Client: How does an antibody grip a surface where lysines and arginines lie beside aromatic and aliphatic side chains? Charged groups need partners or water, while nonpolar ones favor burial. The target is an antibiotic biosynthesis monooxygenase from the Bacteroidota/Chlorobiota group.

Target sequence: MAFTAVSKFEVRNNMEDQVRKAFINRPKLVENADGFIGLNVISPKENPAEFWLITHWKSEDHFHHWHDHHRSESHKGIPKGLKLVKRSFELRYFDHITS

Starting antibody Fv: VH: EVQLVESGGGLVQPGGSLRLSCAASGFTSDDYYANWVRQAPGKGLEWVGEIINYEEKSTTHYAESVKGRFTISRDDSKNSLYLQMNSLKTEDTAVYYCARESWGVETGSGEQDYEEPWGQGTTVTVSS VL: DIVMTQTPLSLSVTPGQPASISCKSSQSLLYRNGKNYLNWVLQKPGQSPQRLIYEASKRDSGVPDRFSGSGSGTDFTLKISRVEAEDVGVYYCMQEYDDRTFGQGTKLEIK

Consultant: Every structure and binding effect here comes from prediction, not from a laboratory test. Numbering is sequential along each chain and follows no antibody scheme.

Client: Heavy-chain Val105, in CDR-H3, grazes target His67, Phe89, Leu91 and Tyr93. True or false: p.Val105Tyr would favor binding over our baseline, the starting design.

Consultant: False; predicted binding is about the same, so valine stays. The variant has no reliable pose, leaving it unclear whether the larger ring finds a partner.

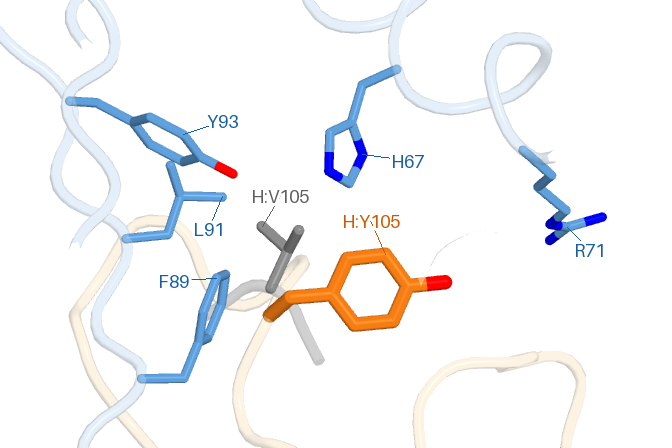
Heavy-chain p.Val105Tyr is shown with the old side chain gray, the new one orange, and target residues including His67, Phe89 and Leu91 blue. Each close-up shows one of several predicted models, with close polar atoms joined by dashes; the text follows the consensus of the predictions, so the two can differ.

Client: Heavy-chain Asp30 in CDR-H1 packs and forms a salt bridge with target Arg71, while heavy-chain Glu50 in CDR-H2 pairs with target Lys86. What would p.Asp30Ser + p.Glu50Gly do to binding, if anything?

Consultant: Probably weaken it, by the prediction, so both are dropped. The new contacts are uncertain. Removing acidic partners of basic residues is a plausible cost, but neither mutation can be blamed alone.

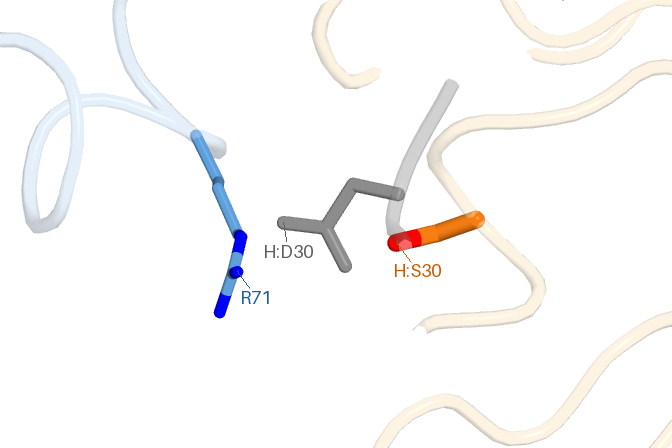
Heavy-chain p.Asp30Ser is shown beside target Arg71.

Client: Heavy-chain Tyr54 in CDR-H2 rests against target His75 and Ile78, and heavy-chain Val105 keeps its glancing contacts. What would you expect from p.Tyr54Phe + p.Val105Ile?

Consultant: Expect roughly unchanged binding, so the baseline stands. Phe54 settles against target Phe9, Leu84 and Phe89, while Ile105 makes no lasting contact. The ring may simply trade one set of neighbors for a comparable one.

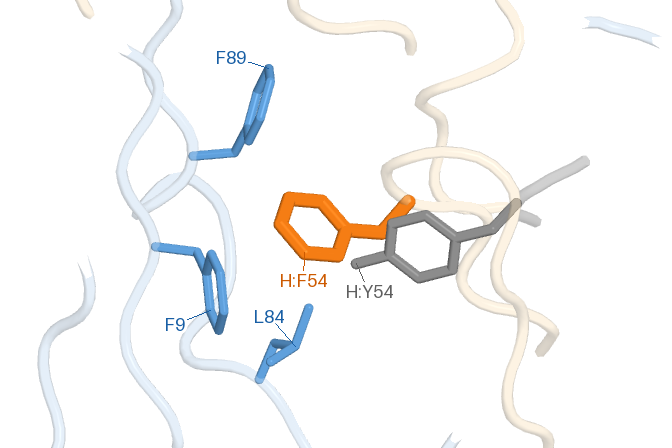
Heavy-chain p.Tyr54Phe is shown with target Phe9, Leu84 and Phe89.

Client: Evaluate heavy-chain p.Val105Ile alone, where valine skims the target around Leu91 and Tyr93.

Consultant: It is predicted to match the baseline and is not kept. Its pose is unresolved, but neither tyrosine nor isoleucine helps here, suggesting that extra bulk offers little.

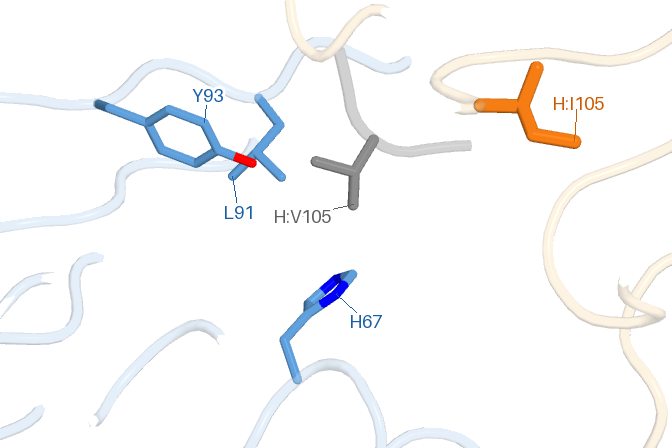
Heavy-chain p.Val105Ile is shown near target His67, Leu91 and Tyr93.

Client: Light-chain Tyr37 in CDR-L1 lies against target Val85 and Lys86, hydrogen-bonding to the latter's backbone. Light-chain Asp98 in CDR-L3 forms salt bridges with target Arg12 and Lys83. Is binding gained or reduced with p.Tyr37Asp + p.Asp98Trp?

Consultant: Reduced, in the prediction, and the baseline holds. No dependable pose emerges. Aspartate probably cannot replace the ring's packing, and tryptophan cannot form salt bridges; either loss could be responsible.

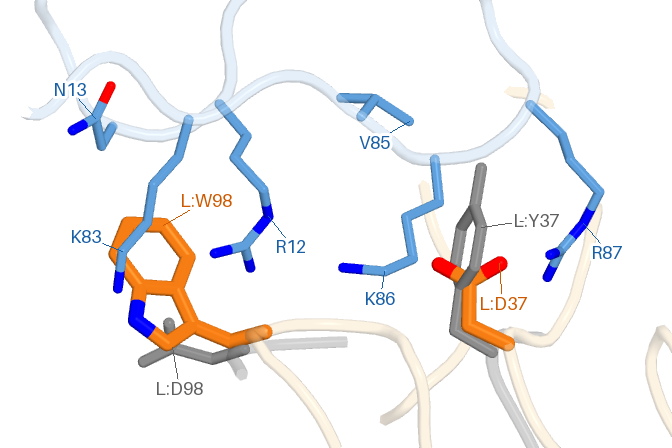
Light-chain p.Tyr37Asp + p.Asp98Trp is shown with target Arg12, Lys83, Val85 and Lys86.

Client: Heavy-chain Glu56 in CDR-H2 has no consistent target contact. True or false: p.Glu56Gln would favor binding.

Consultant: False; computed binding is essentially unaffected, so glutamate remains. Glutamine finds no stable partner either. It has a similar size but is neutral, which suggests that the charge matters little here.

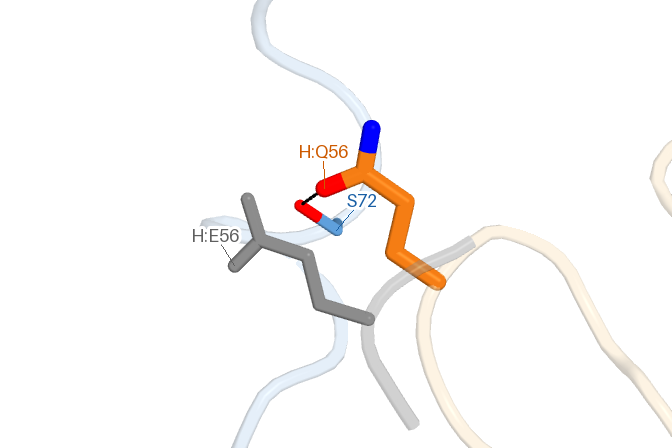
Heavy-chain p.Glu56Gln is shown near target Ser72.

Client: Heavy-chain Glu106 in CDR-H3 brushes target Leu91 and Tyr93. Tell me what you would expect p.Glu106Arg to do to binding.

Consultant: I would expect it to strengthen binding, and it joins the baseline. Arg106 only skims target Glu90, Leu91 and Arg92. Elsewhere, heavy-chain Lys57 gains packing against target Ile78, and light-chain Lys35 loses its hydrogen bond to the target's Arg87 backbone. A positive charge may suit Glu90, though such faint contacts hardly settle the reason.

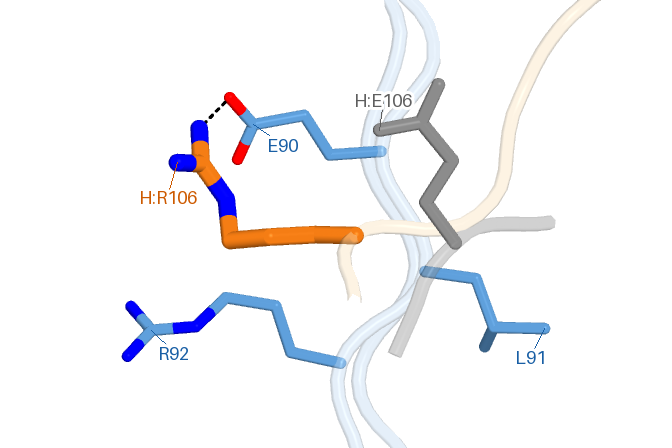
Heavy-chain p.Glu106Arg is shown with target Glu90, Leu91 and Arg92.

Client: In this baseline, heavy-chain Glu56 leans on target Ser72. What would you expect from p.Glu56Gly?

Consultant: Expect stronger binding, probably, and it is carried forward. Gly56 lightly touches target Arg71 and Ser72, while heavy-chain Glu55 gains a hydrogen bond to target His67. Since glutamine makes no difference in the earlier round, glycine's small size or backbone freedom seems a likelier cause than charge removal.

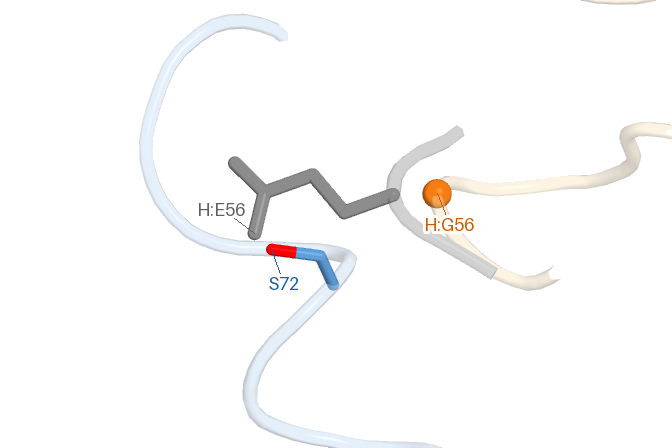
Heavy-chain p.Glu56Gly is shown beside target Ser72.

Client: Light-chain Tyr31 in CDR-L1 packs against target Glu10 and Val85 and hydrogen-bonds to Glu10. Evaluate p.Tyr31Lys against the baseline.

Consultant: It is predicted to underperform by a wide margin and is discarded. The lysine cannot be placed with confidence. Although it could in principle pair with Glu10, a flexible chain probably replaces the ring poorly, and it brings positive charge toward a basic region.

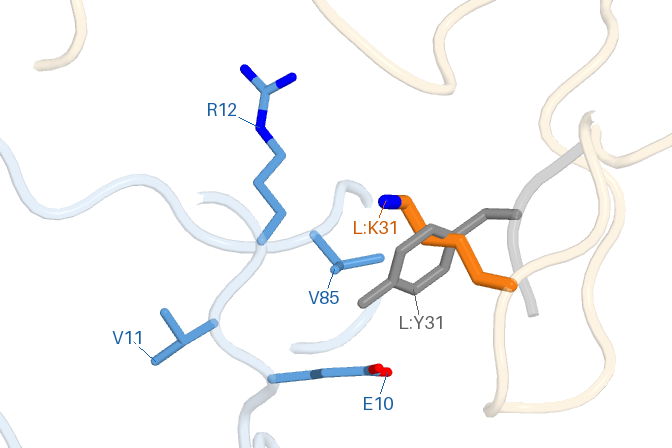
Light-chain p.Tyr31Lys is shown with target Glu10, Arg12 and Val85.

Client: Heavy-chain Glu101 in CDR-H3 forms a salt bridge with target Arg87. Is binding gained or reduced with p.Glu101Trp?

Consultant: Reduced, as modelled, so glutamate stays. Tryptophan makes no persistent contact, and the hydrogen bond from heavy-chain Glu55 to target His67 also disappears. The likely cost is a charge pair surrendered with no packing in return.

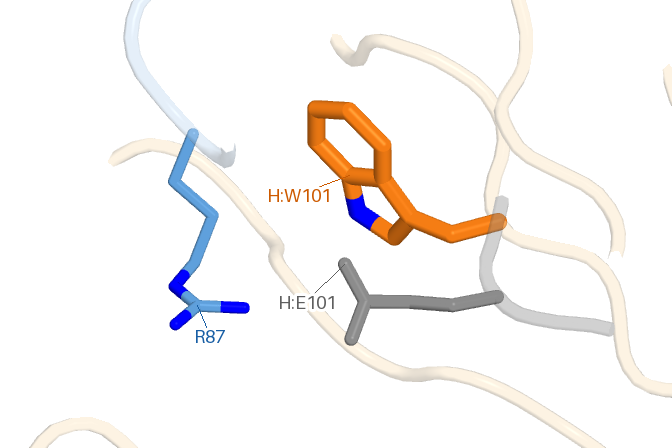
Heavy-chain p.Glu101Trp is shown beside target Arg87.

Client: Light-chain Arg32 in CDR-L1 has a salt bridge to target Glu10 and a hydrogen bond to target Asn47. True or false: p.Arg32His would favor binding.

Consultant: False; predicted binding stays about level, and arginine is retained. Histidine loses the Asn47 contact but hydrogen-bonds to Glu10, so a polar partner may be enough for that carboxylate.

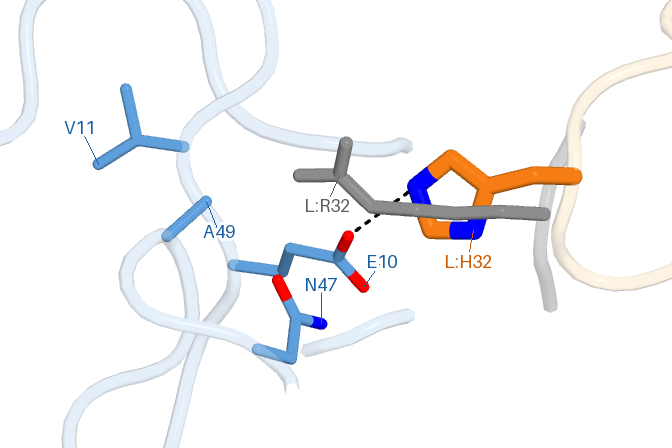
Light-chain p.Arg32His is shown with target Glu10 and Asn47.

Client: Light-chain Tyr97 in CDR-L3 hydrogen-bonds through its backbone to target Arg12. What would p.Tyr97Trp do to binding, if anything?

Consultant: Probably nothing, according to the prediction, so the baseline is unchanged. Tryptophan keeps the same bond, presumably because a main-chain contact can tolerate either ring.

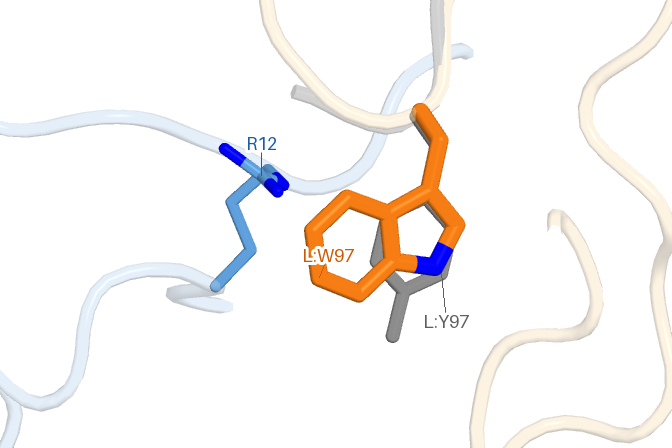
Light-chain p.Tyr97Trp is shown beside target Arg12.

Client: Heavy-chain Tyr33 in CDR-H1 and light-chain Tyr37 both press against target Lys86, and Tyr37 also hydrogen-bonds to its backbone. What would you expect from heavy-chain p.Tyr33Arg + light-chain p.Tyr37Glu?

Consultant: Expect much weaker binding; neither is kept. There is no trustworthy pose, but the lysine's long hydrocarbon stem may prefer aromatic neighbors, and arginine could repel its tip. Both rounds with an acid at light-chain position 37 fare poorly, though neither isolates that mutation.

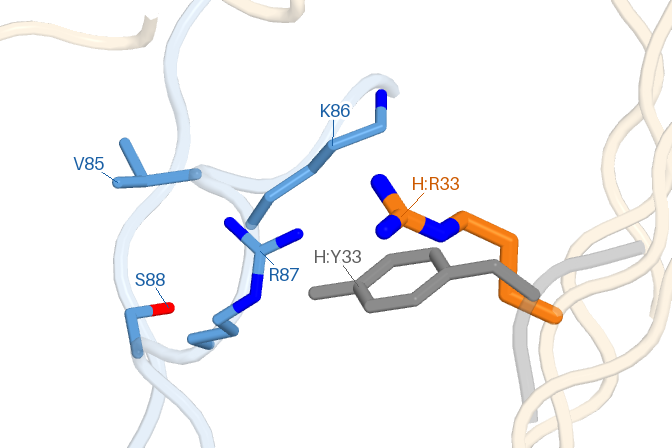
Heavy-chain p.Tyr33Arg is shown with target Val85, Lys86 and Arg87.

Client: Return to light-chain Tyr31, with its hydrogen bond to target Glu10 and packing against Glu10 and Val85. Evaluate p.Tyr31His.

Consultant: It is expected to underperform the baseline, so tyrosine stays. Histidine still meets target Val85, as light-chain Tyr37 now does, but loses Glu10. A smaller ring seems to preserve part of tyrosine's role, which would fit a milder penalty than lysine's.

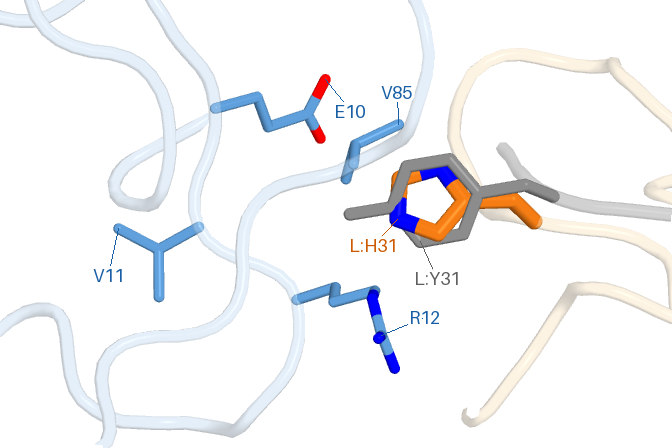
Light-chain p.Tyr31His is shown with target Glu10, Arg12 and Val85.

Client: In the current baseline, heavy-chain Asp31 in CDR-H1 forms a salt bridge with target Arg71, and heavy-chain Tyr54 sits against target Phe9, Leu84 and Phe89. Is binding gained or reduced with p.Asp31Tyr + p.Tyr54Phe?

Consultant: Gained, by prediction, and both enter the baseline. Tyr31 hydrogen-bonds to target His67 and packs against it, Phe89 and Leu91. Phe54 nestles among target Phe9, Ile78, Leu82 and Leu84.

Heavy-chain Glu55 exchanges its bonds to target His67 and Arg71 for a hydrogen bond to Ser7. Heavy-chain His61 gains one to the target's Gly81 backbone, and heavy-chain Glu50 loses its bridge to target Lys86. Broader nonpolar burial may outweigh the lost charge pairs, although neither mutation is isolated in this background.

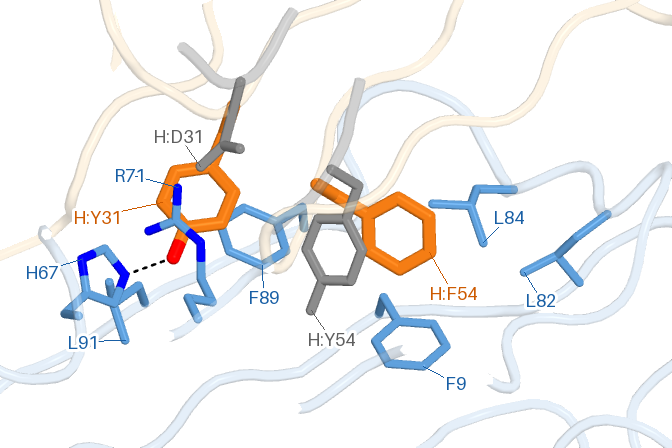
Heavy-chain p.Asp31Tyr + p.Tyr54Phe is shown with target Phe9, His67, Leu84, Phe89 and Leu91.

Client: Light-chain Asp99 in CDR-L3 makes a salt bridge with target Lys83. True or false: p.Asp99Pro would favor binding.

Consultant: False; modelled binding is about the same, so aspartate remains. Proline just grazes target Lys86, while heavy-chain Ile52 and Trp103 gain packing against target Leu84 and Arg87, respectively. These may offset the lost bridge, or the bridge may contribute little.

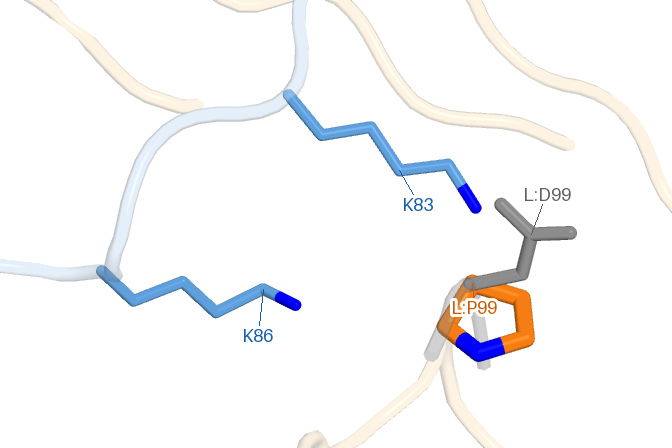
Light-chain p.Asp99Pro is shown with target Lys83 and Lys86.

Client: In CDR-H2, heavy-chain Glu55 hydrogen-bonds to target Ser7 and, through its own backbone, to target His75. Heavy-chain Lys57 lies against target His75 and Ile78. What would p.Glu55Phe + p.Lys57Gly do to binding?

Consultant: Probably strengthen it, the prediction says, and both are kept. Phe55 retains the backbone bond and fits among the target's strand residues Ser7, Leu53 and Leu91, helical Phe63, Trp66, His67 and Arg71, and loop residue Phe89. Gly57 only brushes target His75 and Ile78. Heavy-chain Tyr31 gains a hydrogen bond to target Arg71, and heavy-chain Asp30 meets target His67 while approaching the like-charged Asp68.

This largely nonpolar pocket plausibly suits a phenyl ring better than a carboxylate, which is costly to strip of water. Glycine may help the loop adjust, but their shares cannot be separated.

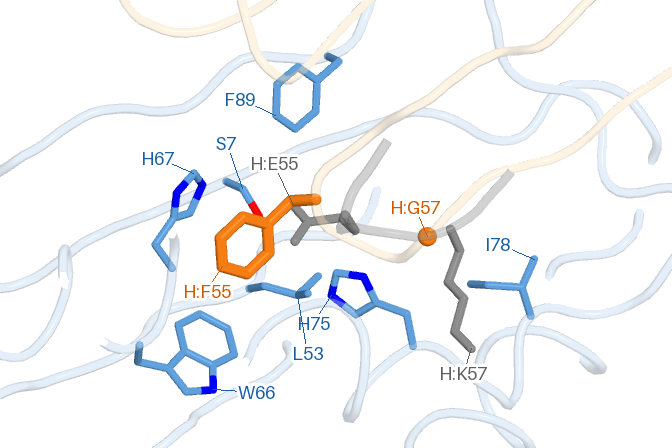
Heavy-chain p.Glu55Phe + p.Lys57Gly is shown with target Leu53, Trp66, His67, His75, Ile78 and Phe89.

Client: Which design ranks highest overall?

Consultant: The one carrying heavy-chain p.Asp31Tyr + p.Tyr54Phe + p.Glu55Phe + p.Glu56Gly + p.Lys57Gly + p.Glu106Arg, with no light-chain mutations. It is predicted to bind far better than the start, and its interface is modelled with confidence.

Its sequence: VH: EVQLVESGGGLVQPGGSLRLSCAASGFTSDYYYANWVRQAPGKGLEWVGEIINFFGGSTTHYAESVKGRFTISRDDSKNSLYLQMNSLKTEDTAVYYCARESWGVRTGSGEQDYEEPWGQGTTVTVSS VL: DIVMTQTPLSLSVTPGQPASISCKSSQSLLYRNGKNYLNWVLQKPGQSPQRLIYEASKRDSGVPDRFSGSGSGTDFTLKISRVEAEDVGVYYCMQEYDDRTFGQGTKLEIK

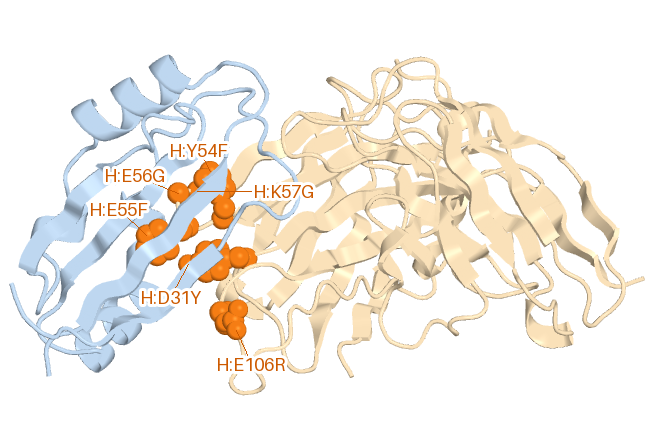
The whole final complex is shown with the target pale blue, the binder pale orange, and side chains that differ from the start as orange spheres.

Client: What does this target want from a binder?

Consultant: For its nonpolar region, the predictions favor heavy-chain aromatics: Tyr31 against target His67 and Phe89, Phe54 by target Phe9 and Leu84, and Phe55 beside target Trp66. They also favor heavy-chain Gly56 and Arg106. The three rings and heavy-chain Gly57 are supported only as members of pairs.

For its basic loops, they favor acids and rings together. Heavy-chain Glu101 and light-chain Glu55 and Glu96 pair with target Arg87, and light-chain Asp98 with target Arg12 and Lys83. Heavy-chain Tyr33 and light-chain Tyr37 cushion target Lys86, while light-chain Tyr31 covers target Val85.

The substitutions tried at heavy-chain position 105 and light-chain positions 32, 97 and 99 make little predicted difference. The predictions argue against giving up heavy-chain Glu101, shrinking light-chain Tyr31 and, most strongly, replacing the tyrosines around target Val85 and Lys86 with charged side chains.